The surface this binder covered was a mostly helical patch on a cyclic nucleotide-binding domain-containing protein from Rubrobacteraceae: a strip of aliphatic and aromatic side chains, bordered by arginines and a short loop. All structures and changes in binding here were computed, not measured.

Target sequence: MEDGLQGVRFFEFLTEEEREEFAEASEPVSFGAGETIIEEGAEPGSLYVLTSGKVEVMKRLAGDRDRLLAEIEAGDEPTVVGERGLLGESGASATVVAVGEVRGVKIPRATFRRMVAEGRPAAFKLSYRIARTLARRLTRLDEEVVEAIRELERRGETDVEAFRDRLITDWSV

Starting minibinder, 69 residues: MSQREFIDTVIILFKIDLDLNGSPKKIWRFAKFAAKADPEFERRLREFFAGRTDEELEEALLRKVREMQ

Structure prediction before any mutation:
Amino acid sequence: MEDGLQGVRFFEFLTEEEREEFAEASEPVSFGAGETIIEEGAEPGSLYVLTSGKVEVMKRLAGDRDRLLAEIEAGDEPTVVGERGLLGESGASATVVAVGEVRGVKIPRATFRRMVAEGRPAAFKLSYRIARTLARRLTRLDEEVVEAIRELERRGETDVEAFRDRLITDWSV
Amino acid sequence: MSQREFIDTVIILFKIDLDLNGSPKKIWRFAKFAAKADPEFERRLREFFAGRTDEELEEALLRKVREMQ
Repeated sequence: MEDGLQGVRFFEFLTEEEREEFAEASEPVSFGAGETIIEEGAEPGSLYVLTSGKVEVMKRLAGDRDRLLAEIEAGDEPTVVGERGLLGESGASATVVAVGEVRGVKIPRATFRRMVAEGRPAAFKLSYRIARTLARRLTRLDEEVVEAIRELERRGETDVEAFRDRLITDWSV
Repeated sequence: MSQREFIDTVIILFKIDLDLNGSPKKIWRFAKFAAKADPEFERRLREFFAGRTDEELEEALLRKVREMQ
């Protein structure tokens, strides 16, 4: 009997039993190029752990324009999208679209909440992994903001303050 | 793990606990179980709340959670 999560680095901290338990509670998913994984404004529904592939994170701005906020690639390290539902926020803050083939697992929020309520160690350990991933994203985002500000300052542009203010006002976990 | 990453990880775990359980009256139960995933994090967490009461930690963490929103 094969453990569907065996060999996935994101889950290596789980015992084999915990991985099997979690696999029963989750669904393998794949997306082709251009497929929407999460649509902005959708009710909090599922967390996705992406094990391979690349996604674009886009937000609808005023005037019906889309803005590319980030490209996230699950290379040597899997990554997470849809995590805002675990932080008590309503609705997806951005749309997540597959650039090419993307694979991962889908974890319904209600299932995750039930596992925590039942005291299942896998859910607590996964919570740690998610929190660490988000903490690393905050650090990387801060570094990108600092780098962007340095670039504007090198050019001597007076727009540095407006650019920084815009980034700060869009700052959210 | 840097100190900033550690602190942010603790704050995010607290917010997850708060949203899932509604009450952080035993704030370290969730975090202690979660920390079993990583012995280094577990050690640092133990040091983090040494000498502090649950109420002091809860107040500080609630303030930080509001700042993340």

The binder's first helix laid T9, I12, L13 and L20 along the nonpolar strip, while F30 and F33 on its second helix met target F124. Binder E5 and D38 both formed salt bridges with target R132. Each round made substitutions in the binder, starting from the running best, and they were carried forward only where I say so.

The short version for round 1, E to D at position 5 with K to R at position 15: much worse predicted binding. On the first helix, E5 had paired with target R132, and K15 had only grazed target L87. The variant could not be placed reliably, so its contacts were unknown. Aspartate's shorter reach may have strained the salt bridge, but neither substitution was tested alone.

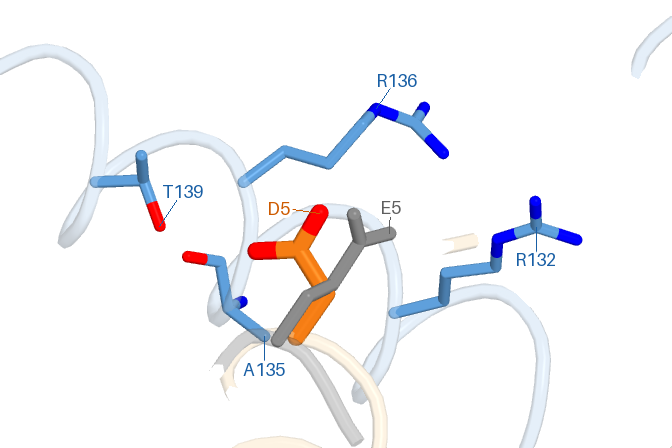
E to D at position 5, overlaid on the earlier pose, with the old side chain gray, the new one orange and target R132, A135, R136 and T139 blue. Here and below, any dashes link polar atoms that lie close in one sampled model; some don't hold up in repeat predictions, and the text doesn't count them.

With A to M at position 34 introduced in round 2, predicted affinity fell. This second-helix alanine had sat just within reach of target F124, K125 and Y128. No dependable pose emerged for the methionine variant, though a plausible reading is that a long side chain needed more room than the site offered.

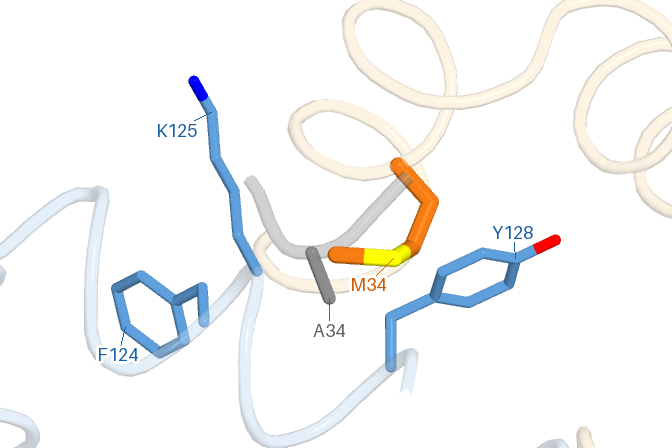
A to M at position 34, beside target F124, K125 and Y128.

Round 3 entered I to F at position 12 and F to L at position 41; relative to the running best, modelled binding deteriorated sharply. I12 had nestled against target A131, L134 and A135, and F41, on the third helix, against target Y128. The new arrangement was uncertain. Crowding by the added ring or loss of the aromatic partner for Y128 could each have contributed.

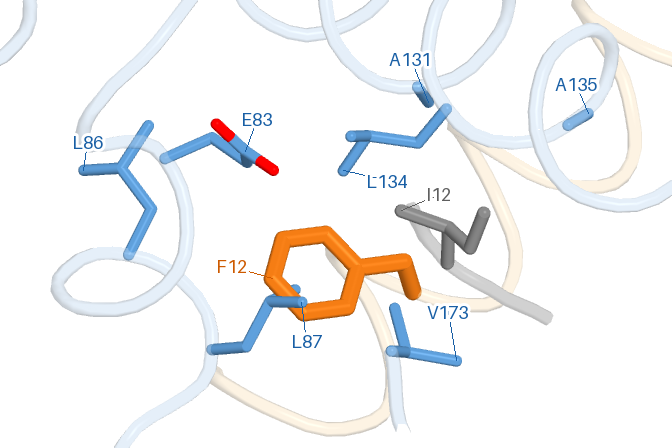
I to F at position 12, overlaid on the earlier pose near target L87, A131, L134 and A135.

The status of round 4, D to Y at position 8 with F to R at position 33: predicted affinity improved over the running best. Y8 kept the aspartate's contacts with target A135 and L138 and added T139, which binder R4 and E5 now touched too. R33 lay against target F124, as the phenylalanine had. A ring probably suited the largely nonpolar surface under position 8 better than a carboxylate, although the credit could not be divided. Both substitutions were carried forward.

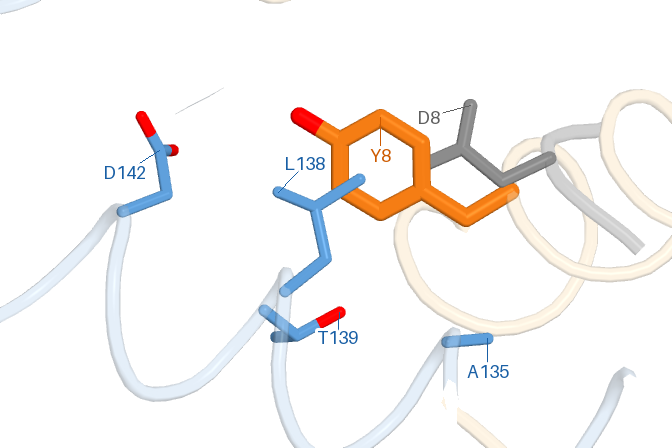
D to Y at position 8, with target A135, L138, T139 and D142.

The expected effect on affinity in round 5, M to E at position 1 with T to L at position 9, was detrimental. The N-terminal methionine had rested on target R132, which glutamate hardly reached. L9 kept target Y128 and A131 and added R132, but binder E5 lost its salt bridge to that arginine and binder L13 came off target S127. Those losses may have outweighed the extra packing.

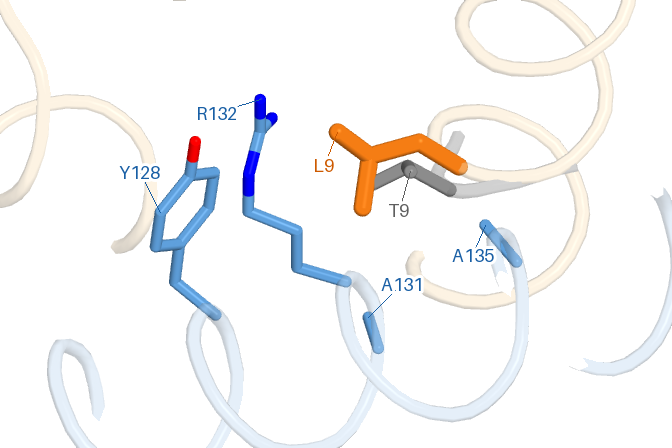
T to L at position 9, facing target Y128, A131, R132 and A135.

Provided F to S at position 30 was present, as in round 6, the binder's hold was predicted to loosen. The second-helix phenylalanine had spanned target F124 and S127, whereas serine touched only F124. Such a small polar group presumably left much of that surface uncovered.

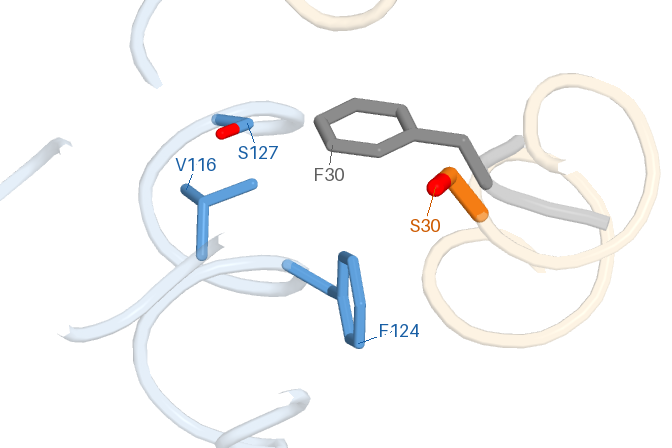
F to S at position 30, near target V116, F124 and S127.

In short, round 7, K to D at position 15 with M to Y at position 68, was predicted to give far worse binding. K15 had no consistent partner in the running best, and M68, on the fourth helix, merely brushed target R164. The variant had no trustworthy pose, and these sparse contacts did not explain the drop. Repulsion between D15 and nearby target E89 was one possibility.

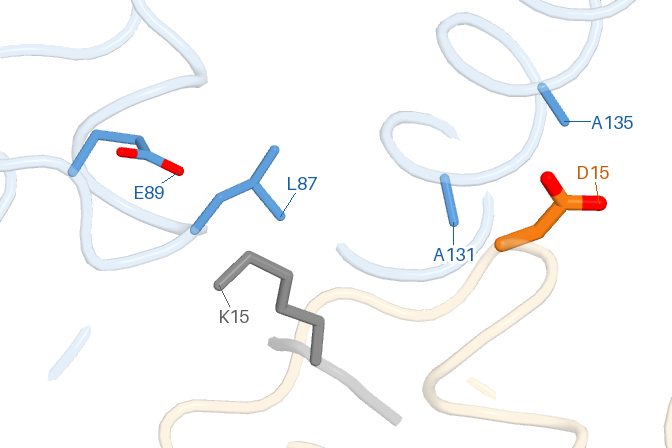
K to D at position 15, overlaid on the earlier pose near target L87 and E89.

With T to I at position 9 introduced in round 8, computed affinity held about steady. Isoleucine, beta-branched like threonine, kept target Y128 and A131 and reached R132. Meanwhile binder M1 left R132, and binder R4 and E5 left target T139. The trade apparently evened out, and T9 stayed.

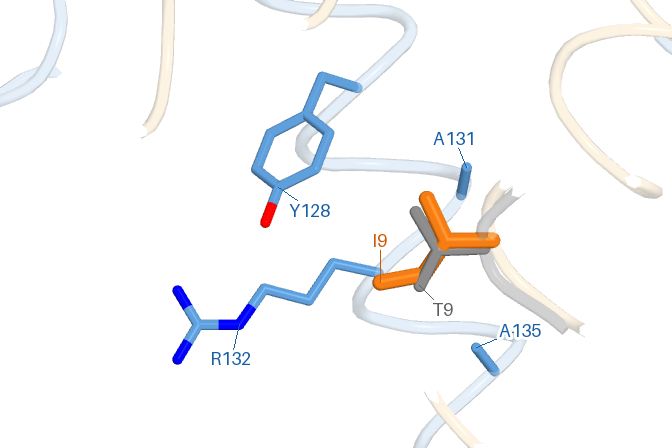
T to I at position 9, facing target Y128, A131, R132 and A135.

For round 9, L to Y at position 20 with F to M at position 30, predicted binding deteriorated relative to the running best. Y20 retained the leucine's contacts with target R113 and V116, added L86 and F112, and hydrogen-bonded to the L86 backbone. M30 kept target F124 but exchanged S127 for V116. The added contacts did not account for the result; losing the rigid ring at position 30 or accommodating one at position 20 may have been costly.

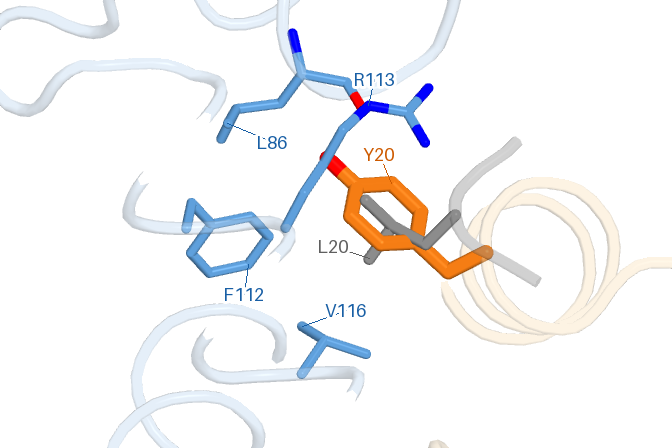
L to Y at position 20, among target L86, F112, R113 and V116.

The status of round 10, R to Y at position 4 with A to M at position 34: modelled affinity greatly diminished versus the running best. Y4 still touched target T139 but could not replace the arginine's salt bridge to target D142. M34 added target F124 to its Y128 contact, while binder A37 lost Y128. Methionine had already fared poorly alone, and the missing charge pair plausibly compounded that.

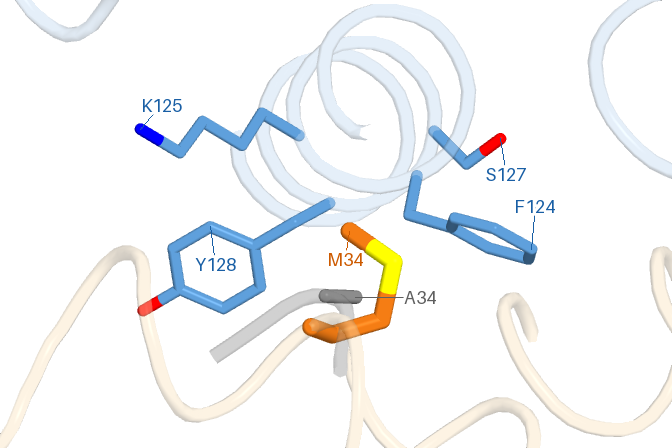
A to M at position 34, with target F124, K125, S127 and Y128.

In round 11, E to K at position 5 with F to Y at position 30 had a detrimental effect on predicted affinity. E5 had formed salt bridges with target R132 and R136, whereas lysine put a positive charge beside R132. Y30 preserved the packing against target F124 and S127 and gained a hydrogen bond to S127. Charge repulsion looked the likelier cause, though the tyrosine was never tested separately.

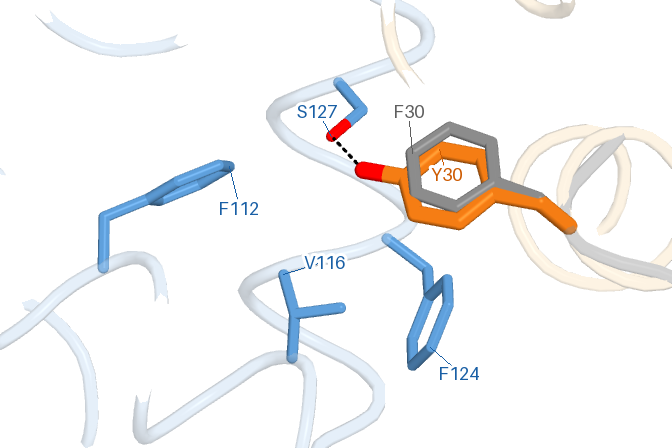
F to Y at position 30, with the old binder overlaid on the new pose near target F112, V116, F124 and S127.

Once L to D at position 20 was in place in round 12, the binder's grip was expected to loosen. Leucine, late in the first helix, had leaned on target R113 and V116. Aspartate made no lasting contact despite the arginine nearby, suggesting that this spot rewarded nonpolar packing more than an opposite charge.

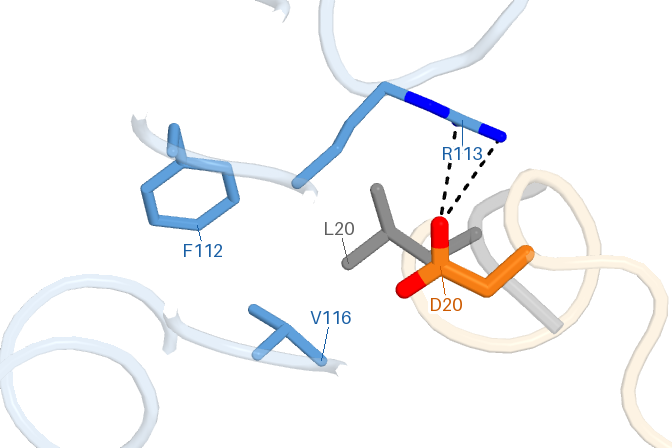
L to D at position 20, beside target F112, R113 and V116.

The short version for round 13, E to H at position 5 with D to I at position 19: binding was predicted to be much weaker. E5 had engaged target R132 and R136, and D19 had sat against target L87 and G88. No reliable complex was obtained. A mostly neutral histidine would be a poor partner for arginines, and isoleucine offers no polar group to exposed backbone, so either could have hurt.

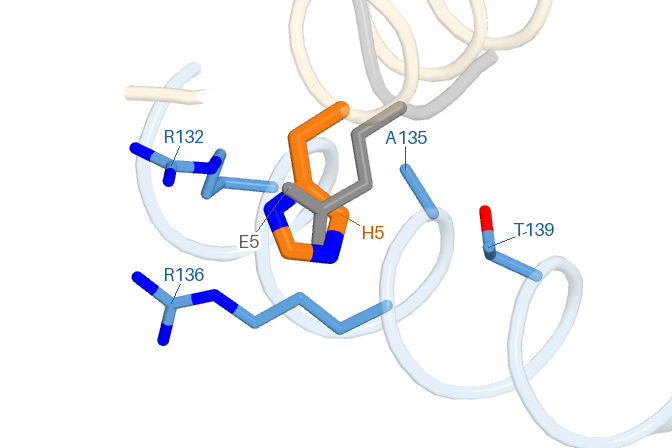
E to H at position 5, overlaid on the earlier pose near target R132, R136 and T139.

With A to L at position 34 introduced in round 14, modelled affinity fell. Leucine touched target Y128 just as alanine had, but binder T9 lost Y128 and binder F30 lost target S127, among other shifts. Together with the methionine results, this suggested that bulk here disturbed the seating of the two helices.

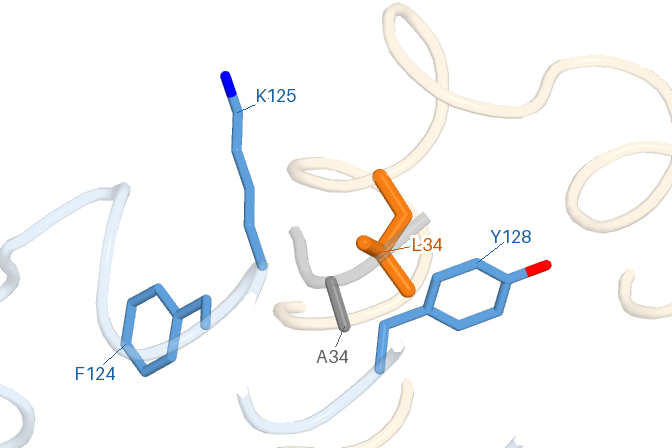
A to L at position 34, beside target F124, K125 and Y128.

Round 15 entered R to Y at position 33; against the running best, computed binding deteriorated. Both side chains lay on target F124, and the only contact lost was between binder A34 and target Y128. Arginine was thus preferred to tyrosine here, for reasons the contacts left largely unclear.

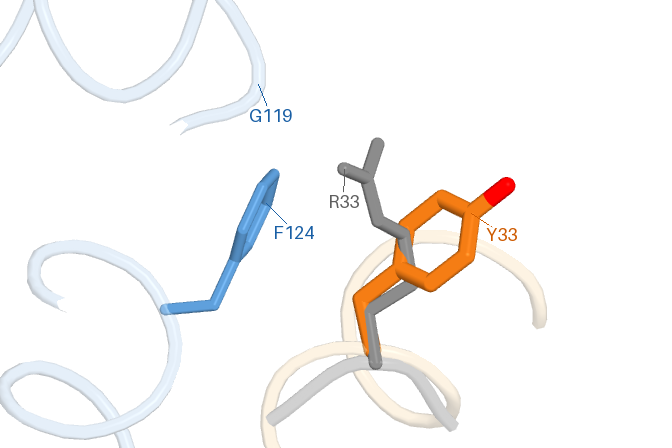
R to Y at position 33, near target G119 and F124.

As for round 16, D to N at position 19, predicted affinity improved over the running best. Aspartate had simply rested against target L87 and G88, where a helix gives way to a loop. Asparagine also packed against target L86 and hydrogen-bonded to the backbone of G85 and L86, while its own backbone bonded to target R113. An amide can donate hydrogen bonds to carbonyls and a carboxylate cannot, which probably explained the gain. N19 was carried forward.

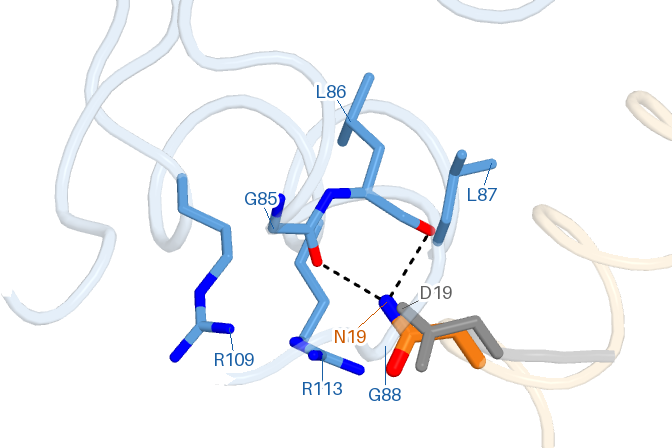
D to N at position 19, with target G85, L86, L87, G88 and R113.

The expected effect on affinity in round 17, D to F at position 17 with I to A at position 27, was beneficial. D17 had made no stable contact, but F17 reached from the first helix to target V116, F124 and S127. Position 27, on the second helix, had no steady partner either way. Binder I16 lost target L87, binder F30 lost target S127, and binder N19 lost its bond to target R113. The new aromatic packing plausibly outweighed these losses, though it was not isolated. Both substitutions were kept.

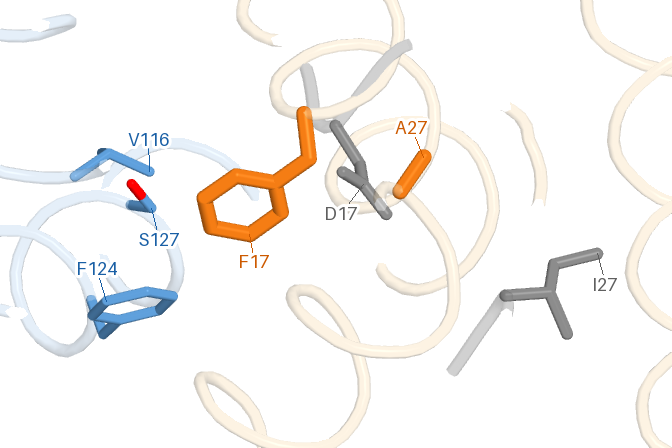
D to F at position 17 and I to A at position 27, with target V116, F124 and S127.

Provided T to Y at position 9 was present, as in round 18, the binder's hold was predicted to loosen greatly. Threonine had touched target A131 and R132; tyrosine added Y128 and A135, with hydrogen bonds to Y128. However, target R132 lost both its contact with binder M1 and its salt bridge to binder E5. That bridge had also vanished in the leucine variant and survived with isoleucine, so disrupting it was a consistent explanation.

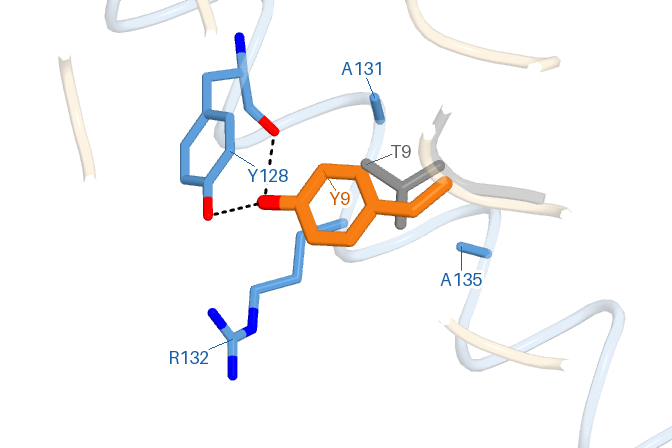
T to Y at position 9, facing target Y128, A131, R132 and A135.

The best design overall came from round 17 and was predicted to bind far better than the start. It carried Y8, F17, N19, A27 and R33. In its modelled complex, binder Y8 also hydrogen-bonded to target D142, binder R33 bonded to the backbone of target G119, and binder K15 paired with target E89.

Final sequence: MSQREFIYTVIILFKIFLNLNGSPKKAWRFAKRAAKADPEFERRLREFFAGRTDEELEEALLRKVREMQ

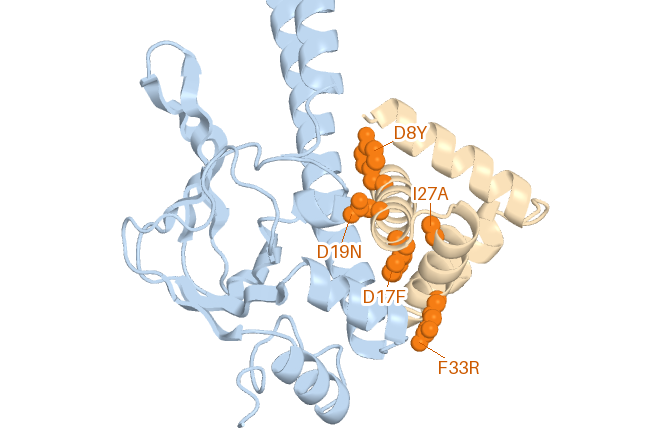
The whole final complex, with the target pale blue, the binder pale orange and side chains that differ from the start as orange spheres.

Taken together, the predictions favored a nonpolar core on the binder: I12 and L13 around target A131, with F17, L20 and F30 covering the region around target V116 and F124. At its edges they favored an amide at position 19 for the target's backbone and arginine over tyrosine at position 33. The best design also had tyrosine at position 8, F41 against target Y128, and acidic E5 and D38 against target R132, although none of these was tested alone. The things to avoid, by the same predictions, were enlarging A34, putting small polar residues at positions 20 or 30, and buying extra contacts at position 9, where threonine or isoleucine fitted, at the expense of the salt bridge between binder E5 and target R132.